Mutating a minibinder against a bacterial PfpI-family protease

The target is an intracellular protease of the PfpI family, from Bacteria.

Target sequence: MAQRILIICGDYVEDYELMVPFQALQAMGYTVDAVCPGKLAGEQVKTAIHDFEGAQTYSEKPGHNFTLNASFDHIDAANYQALLVPGGRAPEYLRLDAQVLRLVRHFADAGKPIAAICHGAQLLAAADVIRGRKVSAYPACAPEVRLAGAEYMEIAMTAAVTDGRLVTAPAWPAHPAWLAQFAAVLGAP
Starting binder sequence: MSPDQLFLRLFLLGIKKSDNREYFLEILIRFEWWLYRNGEIDSEEFGYNLGEIFEVFPEDFRDLRR

The structures and binding effects described here were all computed by a prediction model; none was measured in a laboratory.

1. The first mutant carried F24S/E26W, both in the binder's helix 2. It was much less likely to bind, by the model, so the working design stayed as it was. In that design, F24 lay against the target's M19 and Q23, while E26 hydrogen-bonded to the target's H64. The model could not place the mutant with confidence, so its new contacts are unknown. Serine is small and polar and tryptophan cannot carry glutamate's charge, so both old contacts were probably weakened, but the pair cannot be separated.

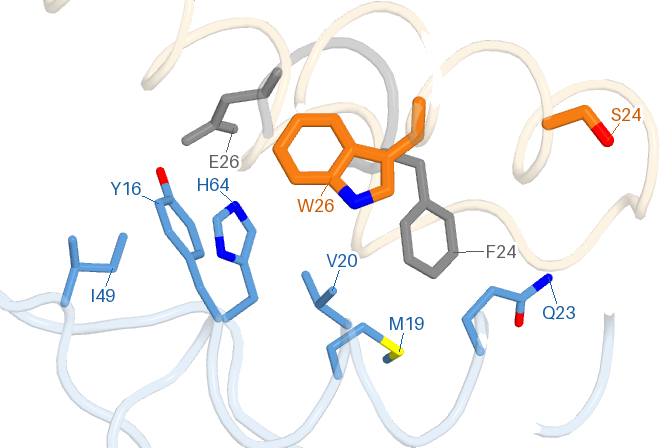
F24S and E26W, with the old side chains in gray, the new ones in orange and target residues including M19, Q23 and H64 in blue; the mutant is laid onto the earlier pose. Only one of the repeated predictions is pictured each time, with dashes for its possible hydrogen bonds; the text goes by what most predictions agree on, which may be fewer bonds.

2. Next came F24M/E26I, at the same two positions. This mutant, too, was much less likely to bind, by the model, and was dropped. F24 still had M19 and Q23 of the target as neighbors, and E26 still had its hydrogen bond to H64. Again no reliable placement emerged. Methionine is at least hydrophobic, like phenylalanine, whereas isoleucine cannot hydrogen-bond through its side chain; losing the link to H64 may therefore have mattered, though neither mutation was tested alone.

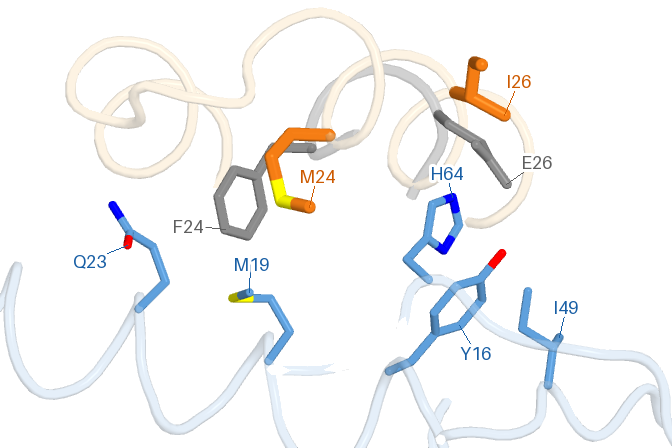
F24M and E26I laid onto the earlier pose, near the target's M19, Q23 and H64.

3. The third mutant combined F11A in helix 1 with E26Y/I27F/R37V in helix 2. By the model, it was much less likely to bind, and the working design was kept. There, F11 filled space beside the target's V20, Q23 and A24; E26 bonded to H64; I27 rested on Y16 and V20; and R37 formed a salt bridge with E53. The mutant had no dependable pose. Alanine is far smaller than phenylalanine and valine has no charge to offer E53, so either change could have contributed, and four mutations together leave the cause open.

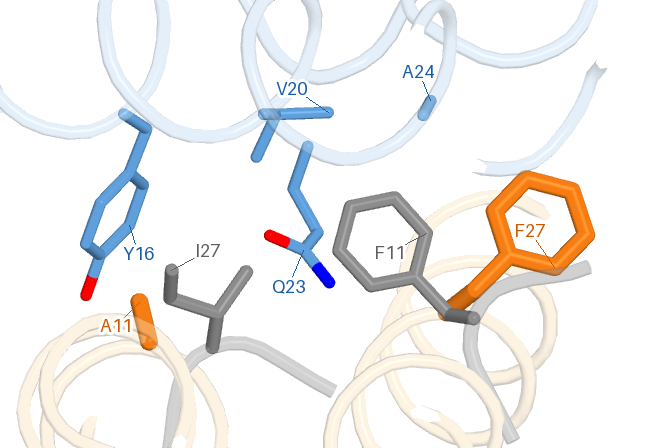
F11A and I27F laid onto the earlier pose, near the target's Y16, V20, Q23 and A24.

4. R30Q/L35D changed two more helix 2 residues. The result was a mutant much less likely to bind, by the model, and it was not carried forward. R30 had hydrogen-bonded to the target's Y16 and lain against its ring, with the like-charged K61 nearby; L35 had only a slight contact with T158. Where the new side chains would sit was not resolved. Glutamine removes the positive charge near K61, yet that brought no visible benefit in this pairing, perhaps because L35D put a charge where a hydrophobic residue had been.

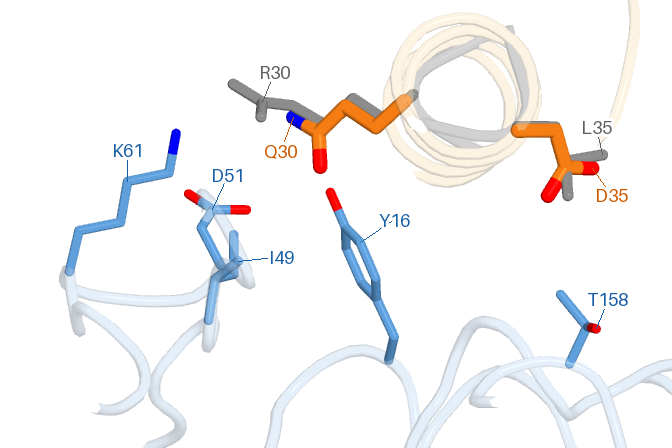
R30Q and L35D laid onto the earlier pose, with the target's Y16, K61 and T158 among the residues drawn.

5. L6W in helix 1 was joined by F24L in helix 2. This mutant was more likely to bind, by the model, and became the working design. L6 had no steady contact with the target, but W6 reached M28, L179 and A180. L24 kept the same neighbors as F24, M19 and Q23, and the unchanged L10 gained contact with A27. Tryptophan's greater size probably explains the new contacts at position 6, although the gain belongs to the pair.

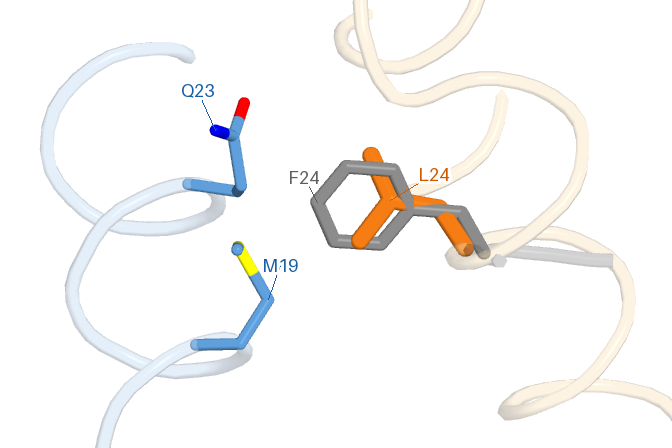
F24L beside the target's M19 and Q23.

6. F11M in helix 1 was combined with I27W/F31Q in helix 2. All three were carried forward, because the mutant was more likely to bind, by the model. M11 stayed against the target's V20 and A24 but lost Q23. W27 gave up M19, kept Y16 and V20, and added W172 and H175. Q31 kept W172 and exchanged its packing against P173 and P176 for a side-chain hydrogen bond to P173's backbone. W34 also gained contact with M157. The larger aromatic surface of W27 may have helped, but the three mutations were not isolated.

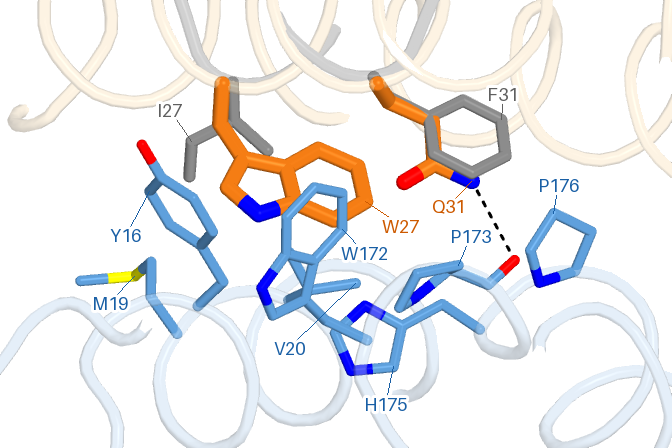
I27W and F31Q, with the target's Y16, V20, W172, P173 and H175 among the residues drawn.

7. Y23H/R30H placed two histidines in helix 2. By the model, the mutant was more likely to bind, and it replaced the working design. Y23 had hydrogen-bonded to the target's D15, including its backbone, and touched Y16, M19 and H64; H23 kept only M19 and H64. R30 had bonded to Y16 and formed a salt bridge with D51, near K61. H30 hydrogen-bonded to both Y16 and D51 and also lay against W172. Histidine is both polar and aromatic, which may suit the mixed surroundings at position 30.

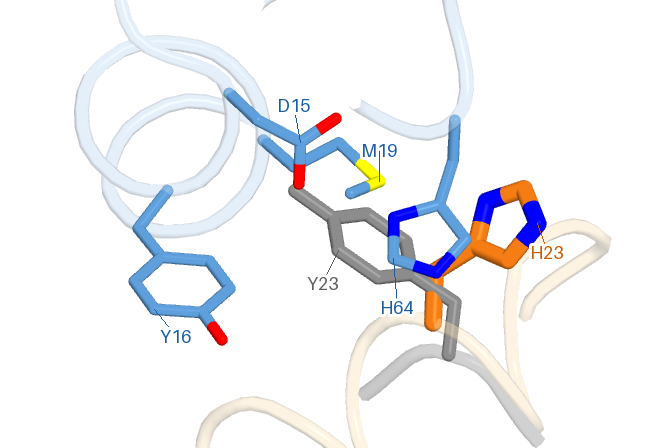
Y23H near the target's D15, Y16, M19 and H64.

8. L24S/W27I altered helix 2 again. The mutant was much less likely to bind, by the model, and both mutations were discarded. L24 had covered the target's M19 and Q23, and W27 had rested on Y16, V20 and H175. The mutant's own contacts could not be read from an uncertain pose. Isoleucine is smaller than tryptophan but still hydrophobic, whereas serine is both small and polar, so L24S is the likelier problem, without being proven so.

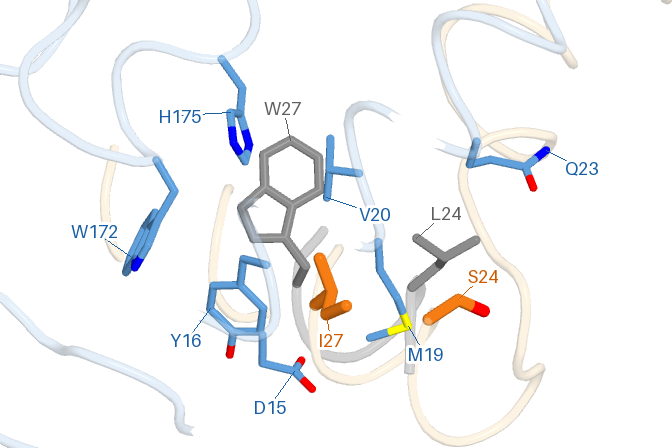
L24S and W27I laid onto the earlier pose, near the target's Y16, M19, V20, Q23 and H175.

9. N20W/E40Q changed two loop residues of the binder. Binding was much less likely, by the model, and the working design remained in place. N20 had made only marginal contact with the target's M19, while E40 had sat against T158. The mutant could not be placed reliably. These modest contacts do not explain so large a drop, and the two mutations cannot be told apart.

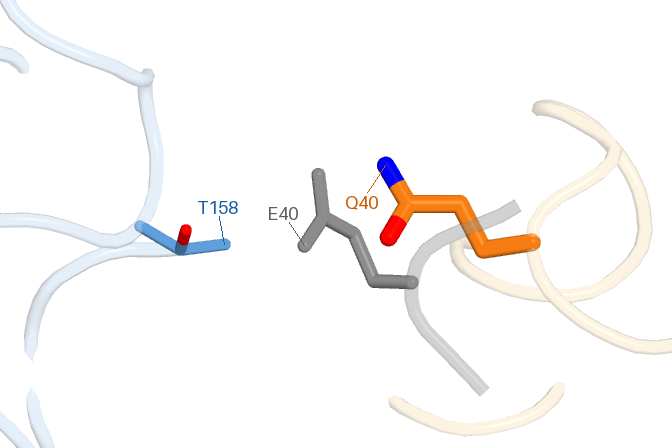
E40Q laid onto the earlier pose, beside the target's T158.

10. E26I/W34F returned to helix 2. The outcome was a mutant much less likely to bind, by the model, so neither mutation was kept. E26 had hydrogen-bonded to the target's H64 and touched it; W34 had lain against M157, W172 and P173, while its side chain hydrogen-bonded to F52's backbone. No trustworthy pose showed what replaced these contacts. Neither isoleucine nor phenylalanine has a side chain that can form such hydrogen bonds, which probably cost the interface, in shares that cannot be assigned.

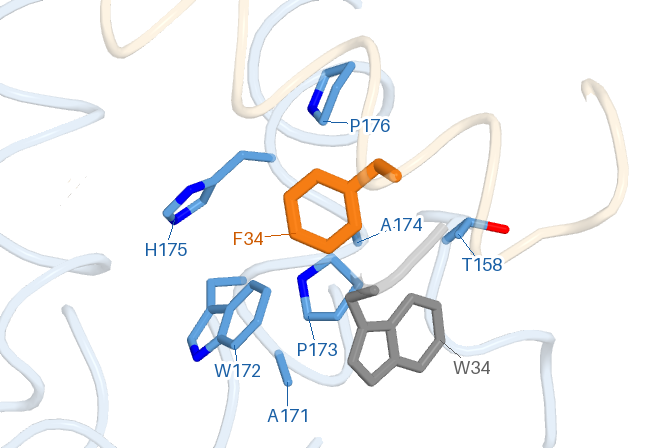
W34F laid onto the earlier pose, with the target's W172 and P173 among the residues drawn.

11. F7D/I15V in helix 1 came with Q31Y in helix 2. This mutant was much less likely to bind, by the model, and the working design did not change. F7 had nestled among the target's V20, A24, H175, P176 and L179. I15 had no steady contact, and Q31 held W172 and P173, including P173's backbone. The mutant's position was unresolved. A charged aspartate probably fits poorly in F7's largely hydrophobic surroundings, though Q31Y may also have played a part.

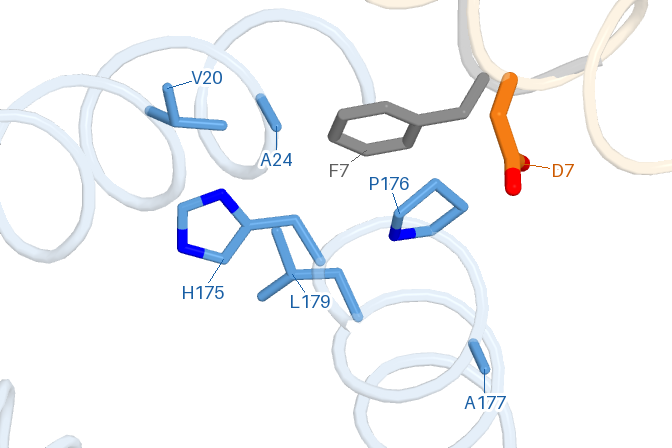
F7D laid onto the earlier pose, near the target's V20, A24, H175, P176 and L179.

12. F7V/G14Y in helix 1 were tested with H30I/W34L in helix 2. By the model, the mutant was much less likely to bind, and none of the four was retained. F7 had the same five target neighbors as before, and G14 had none. H30 had bonded to Y16 and D51, and W34 to F52's backbone. The replacements had no settled pose. Valine is smaller than phenylalanine, and isoleucine and leucine lack polar side chains, so several contacts may have suffered at once.

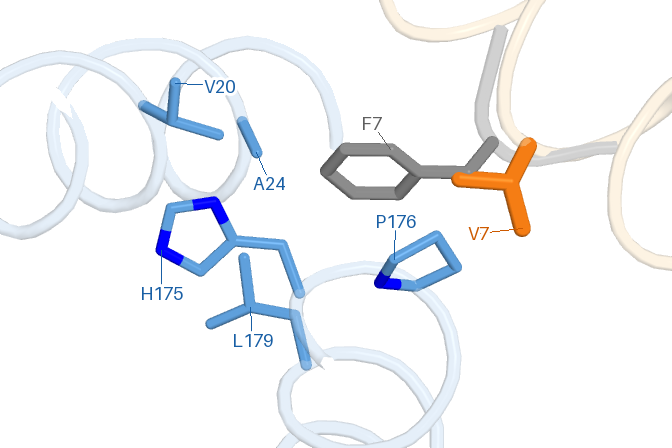
F7V laid onto the earlier pose, near the target's V20, A24, H175, P176 and L179.

13. P3D in helix 1 was paired with W27F in helix 2. The mutant was more likely to bind, by the model, and became the working design. P3 had only grazed the target's P176; D3 sat against P176 and A177. F27 kept Y16 and V20 but lost H175. Elsewhere, W6 gained L179, while F7 lost A24 and E26 lost its packing against H64. With contacts both won and lost, they do not clearly explain the improvement.

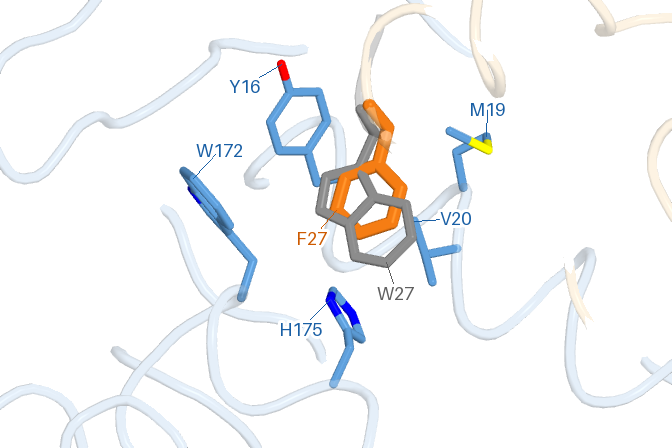
W27F near the target's Y16, V20 and H175.

14. H23Y/L25V were both in helix 2. This mutant was about as likely to bind as the working design, by the model, so the latter was kept. H23 had hydrogen-bonded to the target's D15 and H64 and touched M19; Y23 retained only packing against H64. Neither L25 nor V25 had a steady contact, and L24 lost M19. The contacts do not explain why these losses left the prediction nearly unchanged.

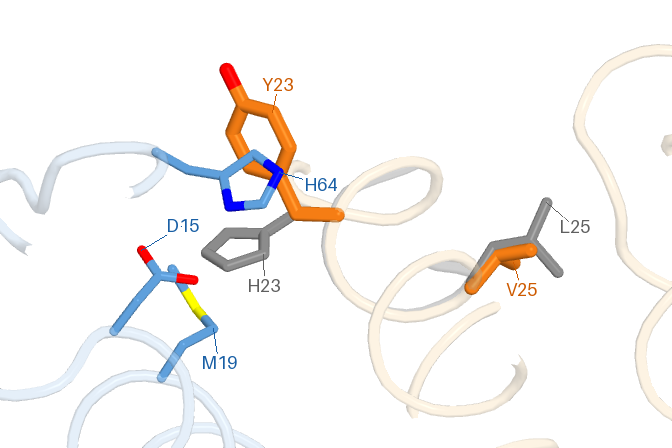
H23Y and L25V, with the target's D15, M19 and H64.

15. L13K in helix 1 was combined with F27I/L35F/R37K in helix 2. It was more likely to bind, by the model, and all four mutations were carried forward. K13 only brushed the target's A27. I27 kept Y16 and V20 and regained M19, while F35 turned a slight touch on T158 into contact with T158, P173 and P176. Residue 37 had no steady contact before or after. M11 and the backbone of G14 both gained contact with Q23, and W34 exchanged M157 for T158. F35's larger aromatic surface may have helped, but the mutations were made together.

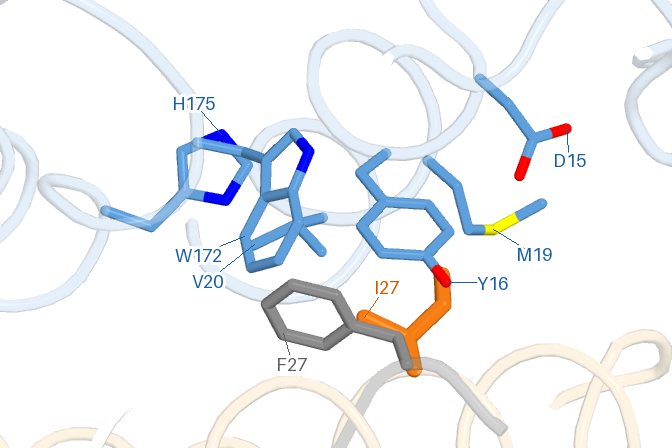
F27I near the target's Y16, M19 and V20.

16. N20E in a loop was joined by R62E in helix 4. The mutant was much less likely to bind, by the model, and was rejected. N20 had rested on the target's M19; E20 instead met L101 and formed a salt bridge with R105. R62 had no steady contact, nor did E62. D3 lost A177, W6 lost L179, and Q31 lost its bond to P173's backbone. Attraction between E20 and R105 may have drawn the loop away from its earlier partner, so a new salt bridge need not improve the whole interface.

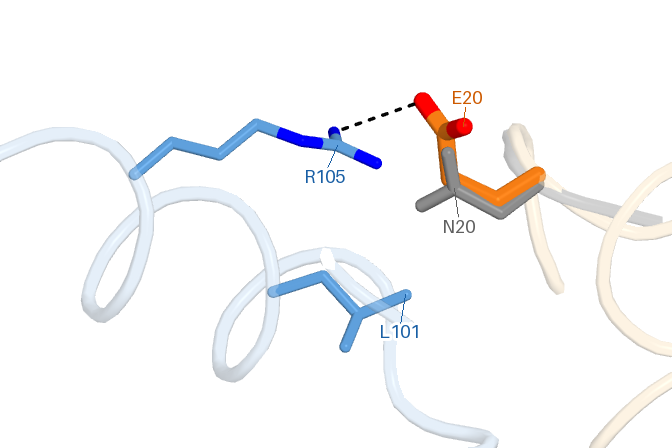
N20E with the target's L101 and R105; the old binder is laid onto the new pose.

17. D4N in helix 1 was tested with Y48E in helix 3. By the model, this mutant was about as likely to bind as the working design, which stayed in place. D4 and N4 alike made only a faint contact with the target's P176, and residue 48 touched nothing steadily in either form. The backbone hydrogen bond from G14 to Q23 disappeared. Small effects are plausible at positions with so little contact.

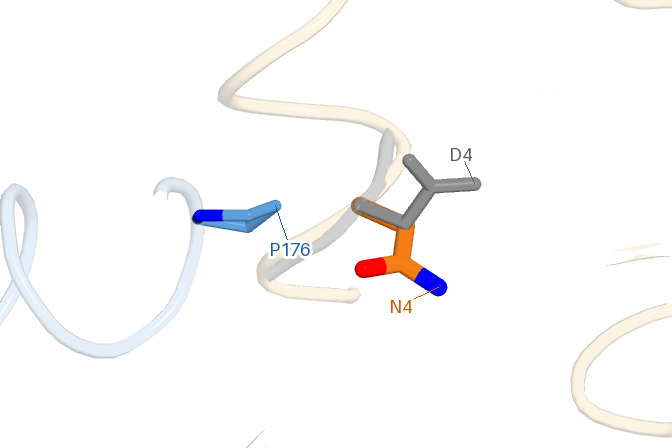
D4N beside the target's P176.

18. K13I in helix 1 came with Q31M/W34Y/F35Q in helix 2. The mutant was much less likely to bind, by the model, and the working design was retained. The binder shifted on the target: M31 met G187, while Y34 and Q35 had no steady contacts. Gone were W34's contacts with T158, W172 and P173, its bond to F52's backbone, and F35's hold on T158, P173 and P176. Replacing large aromatic W34 and polar Q31 may have loosened this region, but four mutations were involved.

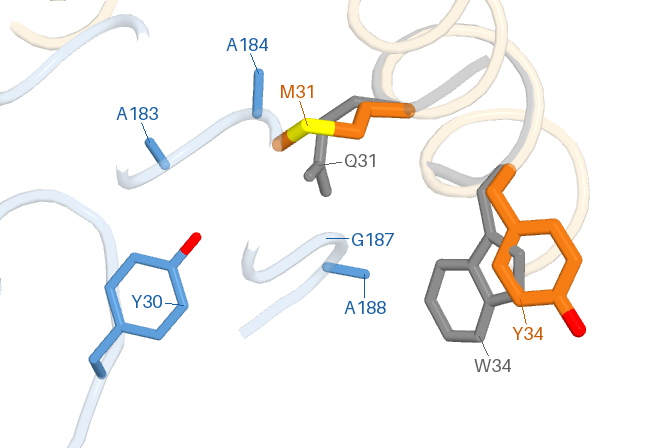
Q31M and W34Y, with the target's G187 among the residues drawn; the old binder is laid onto the new pose.

The best design overall was mutant 15, predicted to be much more likely to bind than the starting design.

Final binder sequence: MSDDQWFLRLMLKGIKKSDNREHLLEILIHQEWWFYKNGEIDSEEFGYNLGEIFEVFPEDFRDLRR

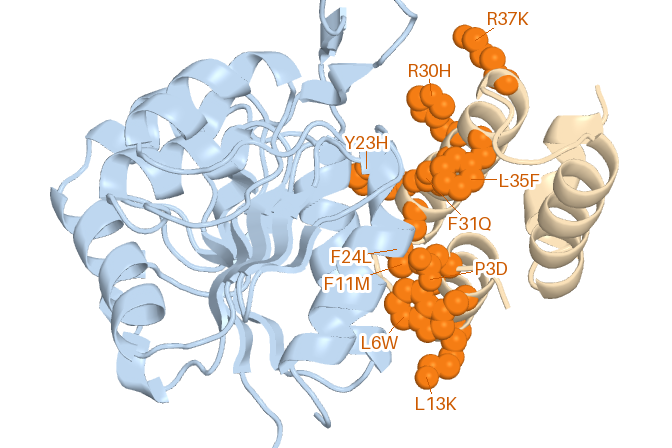
The whole final complex, with the target in pale blue, the binder in pale orange and the side chains that differ from the start as orange spheres.

What this target wants from a binder, according to the predictions, is two helices with hydrophobic faces and a few well-placed polar groups. On helix 1, W6, F7, L10 and M11 cover a surface that includes the target's V20, A24, M28 and L179. The predictions favor keeping phenylalanine at 7, since mutants with aspartate or valine there fared badly, and a sizeable hydrophobic residue at 11, where methionine was accepted but alanine was not.

On helix 2, position 24 favors leucine or phenylalanine over serine; methionine failed only alongside E26I. Position 27 accepts isoleucine, phenylalanine or tryptophan. Position 26 favors glutamate, which can bond to H64, and position 34 favors tryptophan, which combines broad contact with a bond to F52's backbone. Histidine works at 30, glutamine at 31 and phenylalanine at 35. Position 23 tolerates histidine or tyrosine.

The predictions advise against aspartate at 7 or 35, serine at 24, and tryptophan or glutamate at loop position 20. Most of these warnings come from mutants with several mutations, so they are cautions about combinations, not verdicts on single residues.